# Shaping a minibinder against an AMMECR1 domain protein

The starting design is a 90-residue minibinder that sits against an AMMECR1 domain-containing protein from candidate-phyla bacteria.

Target: MLVIDRIKSEVSQYVALQSKTGVFLSAFGKDGKLLLSHGVVRTNRTLEMILQSFYTAFLQKIEAQVATVILDIVQDVRLQNDPNVLVKLPLDQYGLFLVQDEGLKSGVLLPNTKGIDSPQQAFSAIKQKYNLGSQVSVYIFTTKKVEISF

Starting design: SLLLKIPEEILDELIKKYGAELVEAKPVKNGKSIRRIKSKGITREQLVKVIRDHMGFNPNIQATIEEDKDIITIHFTDLNDKEVTNIFIN

Here is the predicted structure of the unmutated complex.
Amino acid sequence: MLVIDRIKSEVSQYVALQSKTGVFLSAFGKDGKLLLSHGVVRTNRTLEMILQSFYTAFLQKIEAQVATVILDIVQDVRLQNDPNVLVKLPLDQYGLFLVQDEGLKSGVLLPNTKGIDSPQQAFSAIKQKYNLGSQVSVYIFTTKKVEISF
Amino acid sequence: SLLLKIPEEILDELIKKYGAELVEAKPVKNGKSIRRIKSKGITREQLVKVIRDHMGFNPNIQATIEEDKDIITIHFTDLNDKEVTNIFIN
Repeated sequence: MLVIDRIKSEVSQYVALQSKTGVFLSAFGKDGKLLLSHGVVRTNRTLEMILQSFYTAFLQKIEAQVATVILDIVQDVRLQNDPNVLVKLPLDQYGLFLVQDEGLKSGVLLPNTKGIDSPQQAFSAIKQKYNLGSQVSVYIFTTKKVEISF
Repeated sequence: SLLLKIPEEILDELIKKYGAELVEAKPVKNGKSIRRIKSKGITREQLVKVIRDHMGFNPNIQATIEEDKDIITIHFTDLNDKEVTNIFIN
């Protein structure tokens, strides 16, 4: 069974494949290292189209190396710019979505990302990884995680 | 590839719907693509909306706009391209 077939089968238990739901895919190798991470917070395309695109563009060529896939199905996305809330944000529950230049640039940190111990560290890491400037709009979001082992 | 389709879709809408004239289109290379158009009255607000509608809220695709008189240059970057080195947090 192809990795994409397992992914579609497992995801369909939680959300219709025809839904226009944001999703992130993280693939891990047998040694536990992250092989790739790709996703979209909001989209006009169906979940099936997005997952197929991720498979064809990225996952197919490394399929033999993949031991685990974690899917983060995006649930709630809301604006949160209050620094008093953000300094205490529980990163095991919430992801961060930073937006710049009217949506032309953005960056993301999924809930429960290893190696990020504080919101301050999270903002710095996102801005560095996604090459963002200092002025951003901040959104927080939750996900439903689906873990698939191969 | 995502970067092969998104700039083409944006350019098509700008030409057909907003009367833009294509000046230059550089193909995808090293995770980057460039489109230059001559403006016939498209506003920045309209341009940003067209770009955003096609890109969605995908953080791995970025765009920047440079305006010089009636020439608009749109730079696209795909941060996940193999030839563009990105450090991912594990």

At the center is a binder loop: Phe57 forms backbone hydrogen bonds with target Val41 and Arg42, while Pro59 nestles among target Phe24, Gly107, Val108 and Tyr130. The binder's second helix and third strand close around target Leu104. All structures and outcomes here are computed predictions, not laboratory measurements.

Each trial alters the best design so far, called the incumbent. Substitutions always refer to the binder and carry forward only when they improve on the incumbent.

## Trial 1: L2A, F57V, I61V

Problem: What follows from shrinking side chains in helix 1, the central loop and strand 3?

Solution: Predicted binding is weaker. Val57 loses the backbone bonds Phe57 makes and its packing against target Arg42 and Phe97. That is the likeliest cost, since the other two positions have little contact to lose.

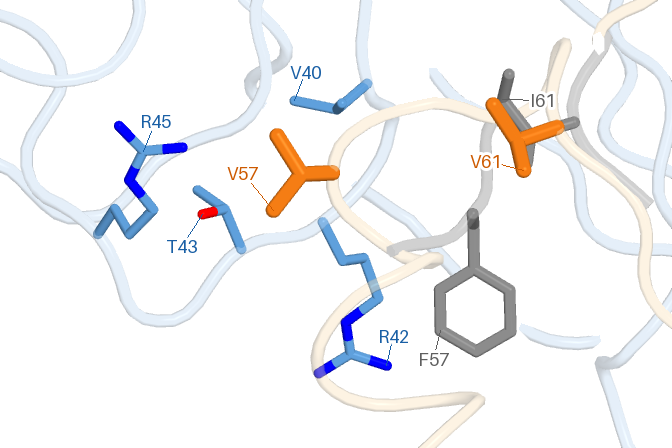
F57V and I61V near target Val40, Arg42, Thr43 and Arg45, with old side chains gray, new ones orange and target residues blue. These views use one predicted model apiece and draw its polar contacts as dashes; the text follows the consensus of the predictions, so the two can differ.

## Trial 2: N58D, L79G, N80D

Problem: How do two aspartates and a glycine fare in the loops?

Solution: The variant comes out far behind in the prediction and cannot be placed reliably. In the incumbent, these positions touch target Val40, Tyr130 and His38, respectively. Added charge or lost leucine packing could be responsible.

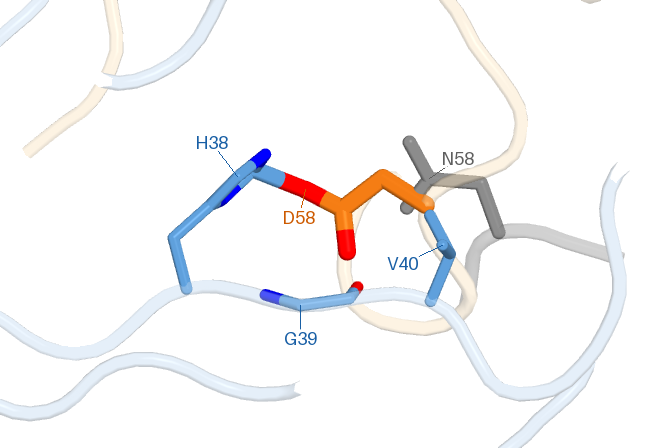
N58D beside target His38, Gly39 and Val40.

## Trial 3: E9D, A63M, I87F

Problem: Does a shorter acid in helix 1 combine well with extra bulk in strand 3 and the tail?

Solution: This is expected to be a weaker binder. Asp9 loses the salt bridge to target Arg45, while Met63 keeps its hold on target Leu104. Phe87 gains packing on target Leu109, Ile116, Ala125 and Lys129, so new contacts alone do not guarantee improvement.

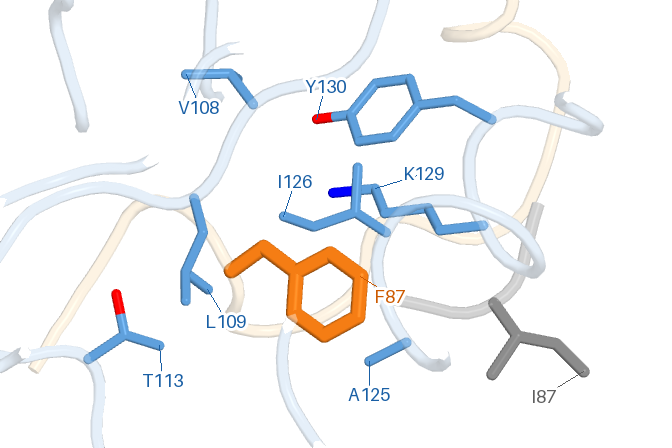
I87F near target Leu109, Thr113, Ala125 and Lys129.

## Trial 4: F88E

Problem: What happens when an acid replaces the tail's aromatic ring?

Solution: The substitution is computed to be strongly unfavorable, leaving no dependable pose. Binder Phe88 rests against target Lys129. Glutamate could in principle pair with that lysine, but the site seems to prefer a nonpolar partner.

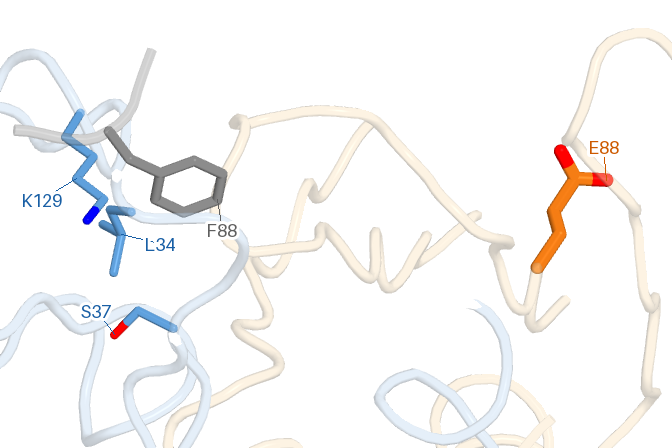
F88E with target Leu34, Ser37 and Lys129.

## Trial 5: R52Y, N58M, D81R

Problem: What comes of a tyrosine in helix 2, with methionine and arginine in the loops?

Solution: Predicted binding is stronger, and this becomes the incumbent. Tyr52 trades arginine's contacts with target Glu102 and Gly103 for packing along target Arg42, Thr43 and Asn44. Met58 offers target Val40 a greasier neighbor, and Arg81 makes no lasting contact. Binder Arg44 also gains a salt bridge to target Asp101. No substitution can claim sole credit.

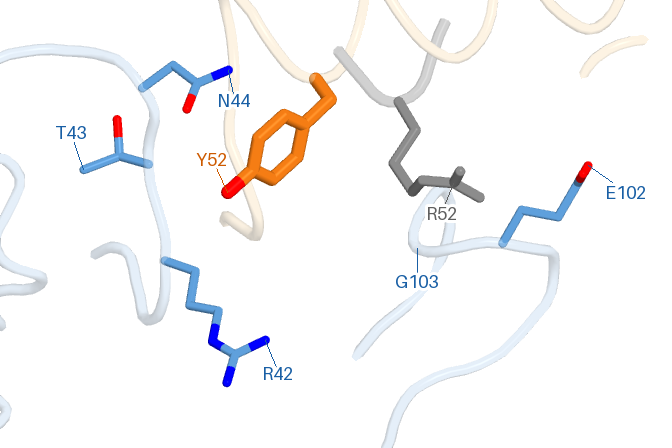
R52Y with target Arg42, Thr43, Asn44, Glu102 and Gly103.

## Trial 6: D53T, A63Q, R81I

Problem: How does removing two charges while enlarging a strand 3 alanine play out?

Solution: Predicted binding is much weaker, and the placement is uncertain. The incumbent's Asp53 hydrogen-bonds to target Asn44, and its Ala63 lies against target Leu104. Losing that bond, or pressing polar glutamine against leucine, may contribute.

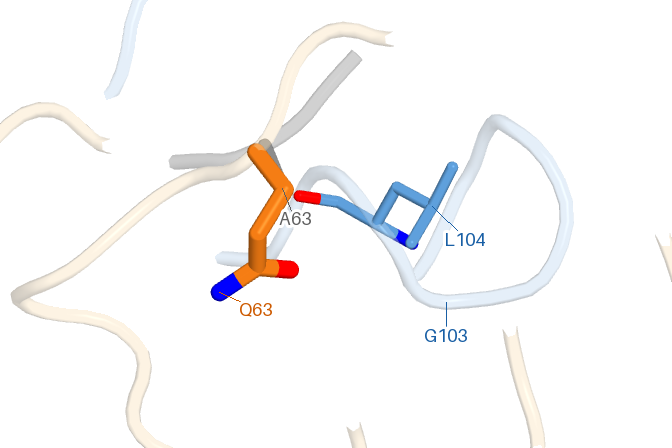
A63Q beside target Gly103 and Leu104.

## Trial 7: Q62L

Problem: What does a nonpolar leucine do in place of this strand 3 glutamine?

Solution: It comes out far behind in the prediction, without a reliable pose. Binder Gln62 lies along target Lys105 and hydrogen-bonds to the backbone of target Tyr130. Leucine's side chain cannot make that bond, which plausibly explains the loss.

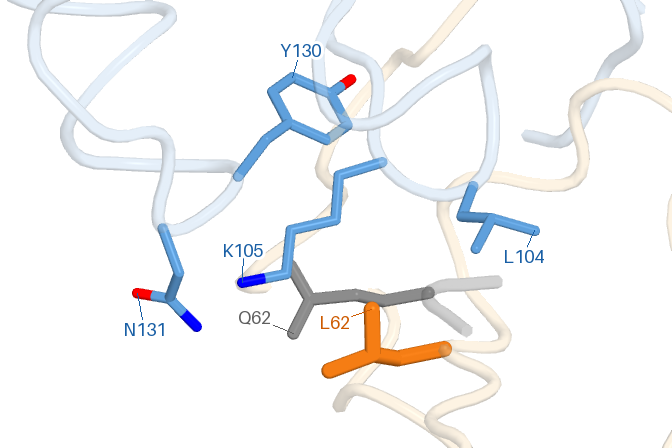
Q62L near target Lys105, Tyr130 and Asn131.

## Trial 8: F57N, P59T, N60T

Problem: How does the central loop respond to small polar residues?

Solution: The combination is computed to be unfavorable. The binder shifts, although Asn57 preserves the backbone bonds. Thr59 loses proline's contact with target Phe24, and Thr60 loses a hydrogen bond to the target Ser37 backbone. Proline's rigidity may also be missed.

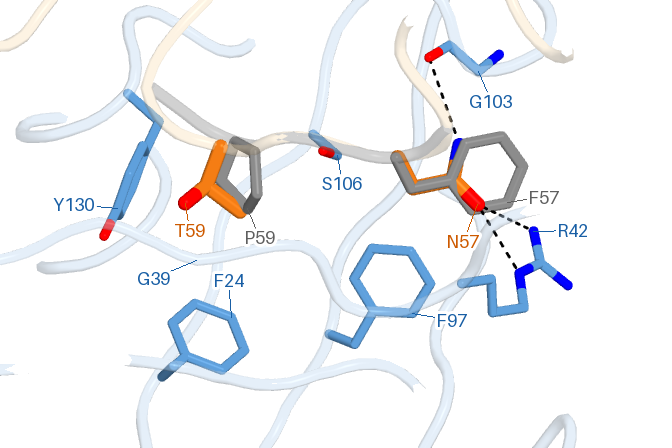
F57N and P59T among target Phe24, Arg42, Phe97 and Tyr130.

## Trial 9: L2K, Y52R, M58D

Problem: What is the effect of charges in both helices and the central loop?

Solution: The variant is expected to be a much weaker binder. Lys2 gives up leucine's packing on target His38 and Phe58, and Arg52 returns to target Glu102 and Gly103. Asp58 still touches target Val40, but the pose moves and binder Phe57 loses its backbone bonds.

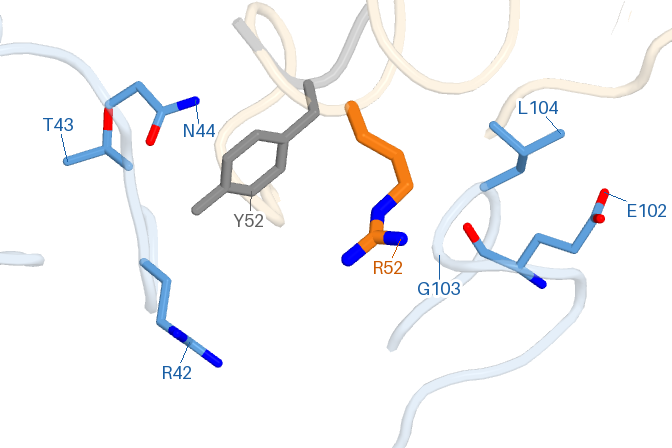
Y52R with target Arg42, Asn44, Glu102 and Gly103.

## Trial 10: M58D

Problem: What does this central-loop aspartate do alone?

Solution: Predicted binding is much weaker. Asp58 keeps contact with target Val40 and adds a hydrogen bond to target His38, yet binder Tyr52 and Pro59 lose contact with target Arg42 and Phe24, respectively. The salt bridge to target Asp101 also goes. Burying charge beside valine probably costs more than the new bond repays.

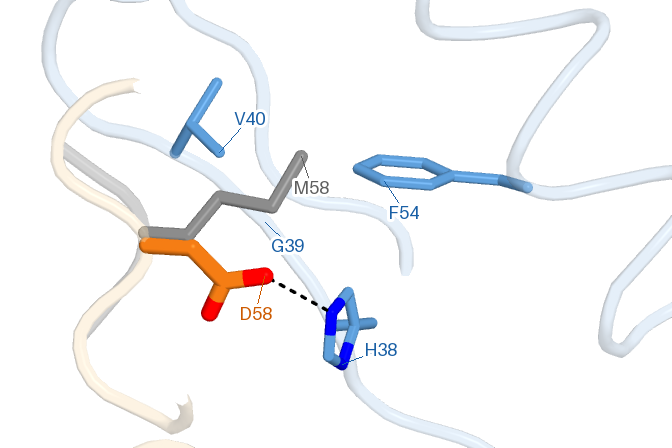
M58D near target His38, Val40 and Phe54.

## Trial 11: Y52R, M55I, Q62R

Problem: How do two arginines and an isoleucine suit helix 2 and strand 3?

Solution: Together they are computed to be strongly unfavorable. Arg62 keeps the bond to target Tyr130 but puts positive charge beside target Lys105, suggesting repulsion. Arg52 abandons tyrosine's packing site, Ile55 only grazes the target, and the binder shifts.

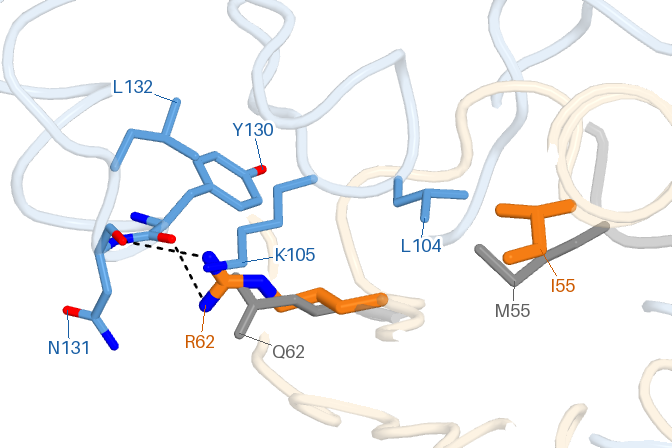
Q62R and M55I with target Leu104, Lys105 and Tyr130.

## Trial 12: M55L, M58E, R81D

Problem: What results from a helix 2 leucine and two loop acids?

Solution: The design comes out far behind in the prediction, with no trustworthy placement. Of these positions, only 58 has firm contact in the incumbent, against target Val40. Trial 10 makes an acid there the leading suspect.

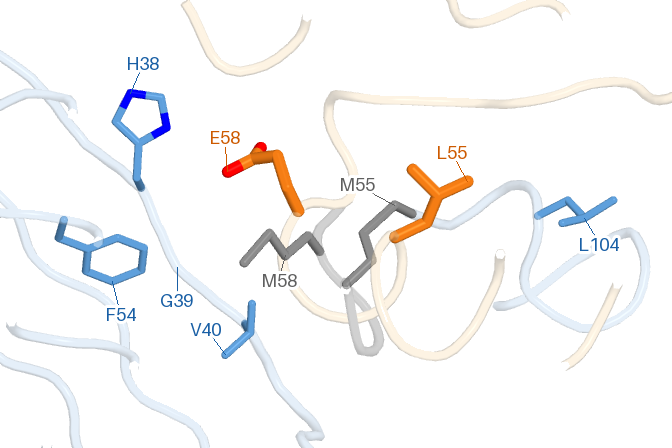
M58E and M55L with target His38, Val40, Phe54 and Leu104.

## Trial 13: R81K

Problem: Does exchanging one positive loop residue for another matter?

Solution: Predicted binding is about the same, so Arg81 stays. Arginine has no steady partner and lysine only brushes target Phe58, consistent with a peripheral position.

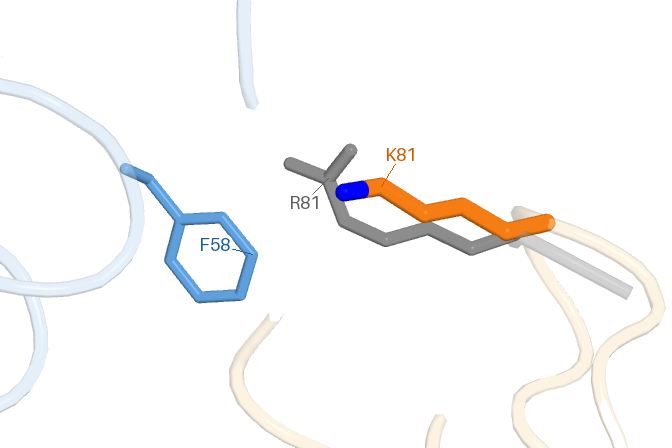
R81K near target Phe58.

## Trial 14: I51V, P59T, D78S

Problem: How do smaller residues in helix 2 and strand 4 fare alongside a central-loop threonine?

Solution: A much weaker binder is expected, and its pose is unresolved. The incumbent's Ile51 touches target Leu104, its Pro59 sits against target Phe24 and Tyr130, and its Asp78 has no stable contact. Disturbing both nonpolar contacts may explain the drop.

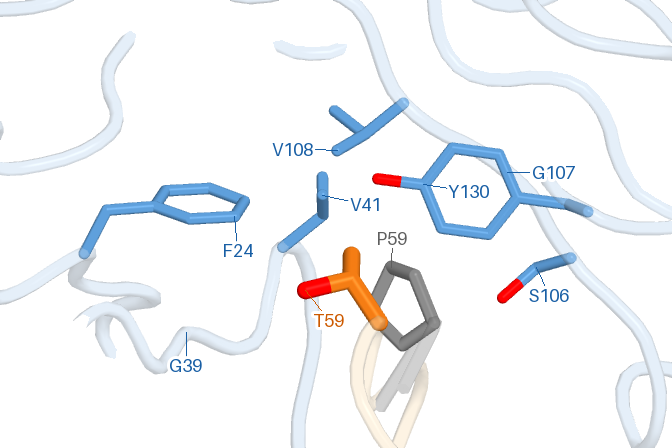
P59T among target Phe24, Gly107, Val108 and Tyr130.

## Trial 15: G56W, Q62L, T64Q

Problem: What happens with a central-loop tryptophan and two strand 3 substitutions?

Solution: Predicted binding is far weaker, and no clear pose emerges. Binder Gly56 and Thr64 only skim the target beforehand. Tryptophan might crowd the loop, but Q62L causes a large loss alone, so its companions cannot be judged.

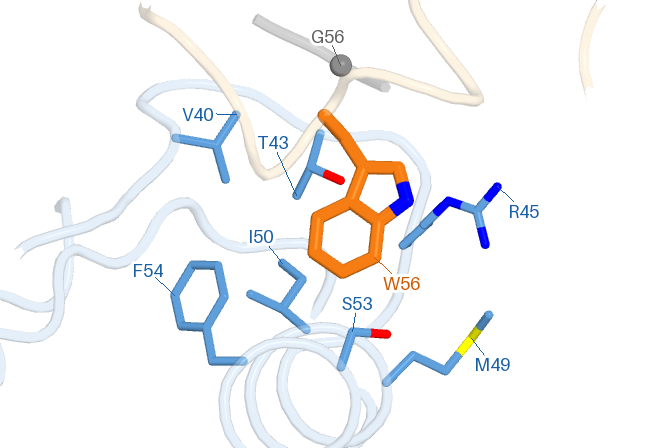
G56W near target Val40, Thr43, Arg45 and Phe54.

## Trial 16: D53P, F57Y, N80L

Problem: What follows from proline in helix 2, with tyrosine and leucine in the loops?

Solution: The set is computed to be highly unfavorable. Pro53 loses the hydrogen bond to target Asn44, Tyr57 loses the backbone bond to target Arg42, and binder Tyr52 leaves its packing site. Proline may distort the helix. Leu80 gains contact with target His38 and Phe58, evidently without compensating.

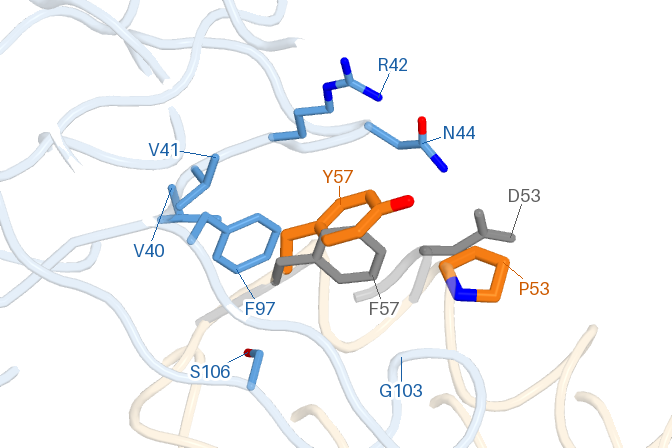
F57Y and D53P with target Val41, Arg42, Asn44 and Phe97.

## Trial 17: T85K

Problem: What does a lysine do in the binder's tail?

Solution: It comes out ahead in the prediction and joins the incumbent. Neither threonine nor lysine steadily touches the target, so direct contacts offer no explanation. Binder Phe88 gains packing on target Leu109, Ile116 and Ala125, suggesting that the tail settles differently.

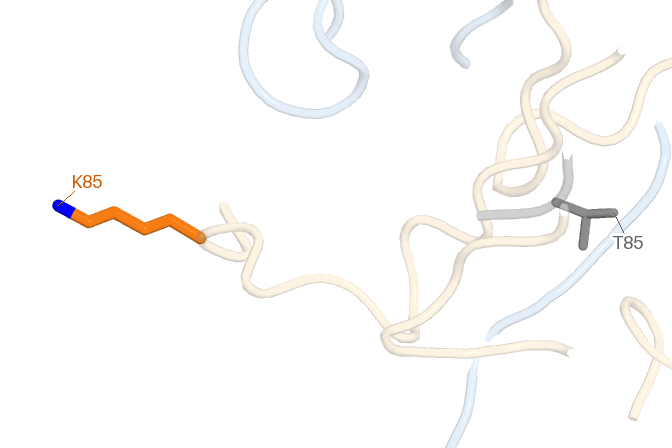
T85K, with no target residue close enough to be drawn.

## Trial 18: P7A, T64E, I87E

Problem: How do glutamates in strand 3 and the tail fare with a helix 1 alanine?

Solution: This is expected to be a stronger binder, and all three substitutions carry forward. Glu64 forms a salt bridge with target Lys105, a plausible contributor. Glu87 keeps only target Lys129 among isoleucine's partners, and Ala7 makes no steady contact. Binder Asn90 gains hydrogen bonds to target Val108 and Tyr130.

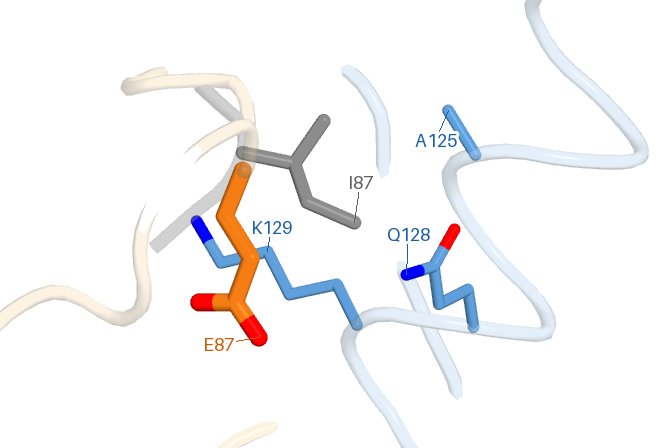
I87E beside target Ala125, Gln128 and Lys129.

## Trial 19: E21D, D53K, E64Q

Problem: What comes of shortening a strand 1 acid, reversing a helix 2 charge and neutralizing one in strand 3?

Solution: Predicted binding is much weaker. Gln64 loses the salt bridge to target Lys105, and Lys53 loses the hydrogen bond to target Asn44. These losses probably matter more than position 21, which has no steady contact either way.

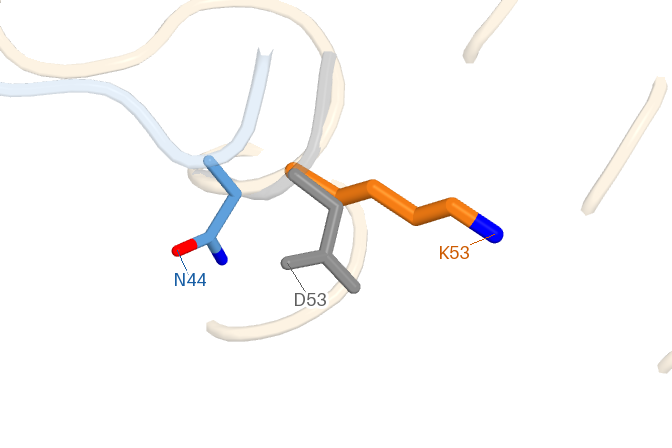
D53K beside target Asn44.

## The resulting design

The best design comes from trial 18 and is far ahead of the start in the prediction. It carries P7A, R52Y, N58M, T64E, D81R, T85K and I87E.

Final design: SLLLKIAEEILDELIKKYGAELVEAKPVKNGKSIRRIKSKGITREQLVKVIYDHMGFMPNIQAEIEEDKDIITIHFTDLNRKEVKNEFIN

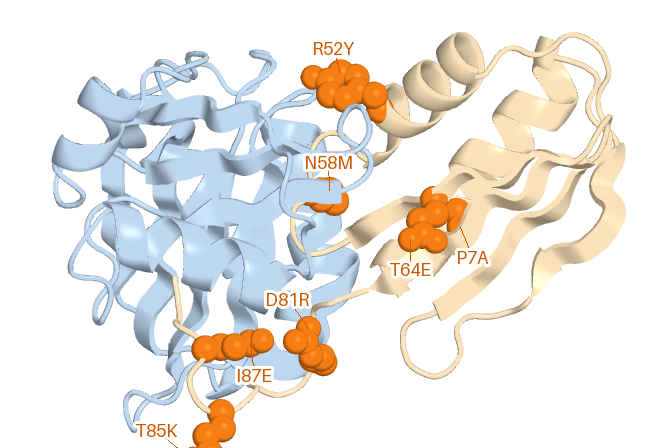
The final complex, with the target pale blue, the binder pale orange and side chains that differ from the start as orange spheres.

## What this target wants

The predictions favor a largely nonpolar central loop on the binder: Phe57 bonded to the backbone of target Val41 and Arg42, Met58 against target Val40, and Pro59 against target Phe24 and Tyr130. Binder Ile51, Ala63 and Ile65 surround target Leu104, while the binder's aromatic Phe88 covers the patch around target Leu109, Ile116 and Ala125.

Around this core, they favor matched partners: an uncharged hydrogen-bond donor at binder position 62 for the target Tyr130 backbone, an acid at 64 for target Lys105, and binder Tyr52 and Asp53 along target Arg42 to Asn44.

Single substitutions argue most clearly against aspartate at binder position 58, leucine at 62 and glutamate at 88. Combined substitutions suggest, less firmly, avoiding positive charge at 53 or 62, proline at 53, and replacements for the binder's Phe57 or Pro59.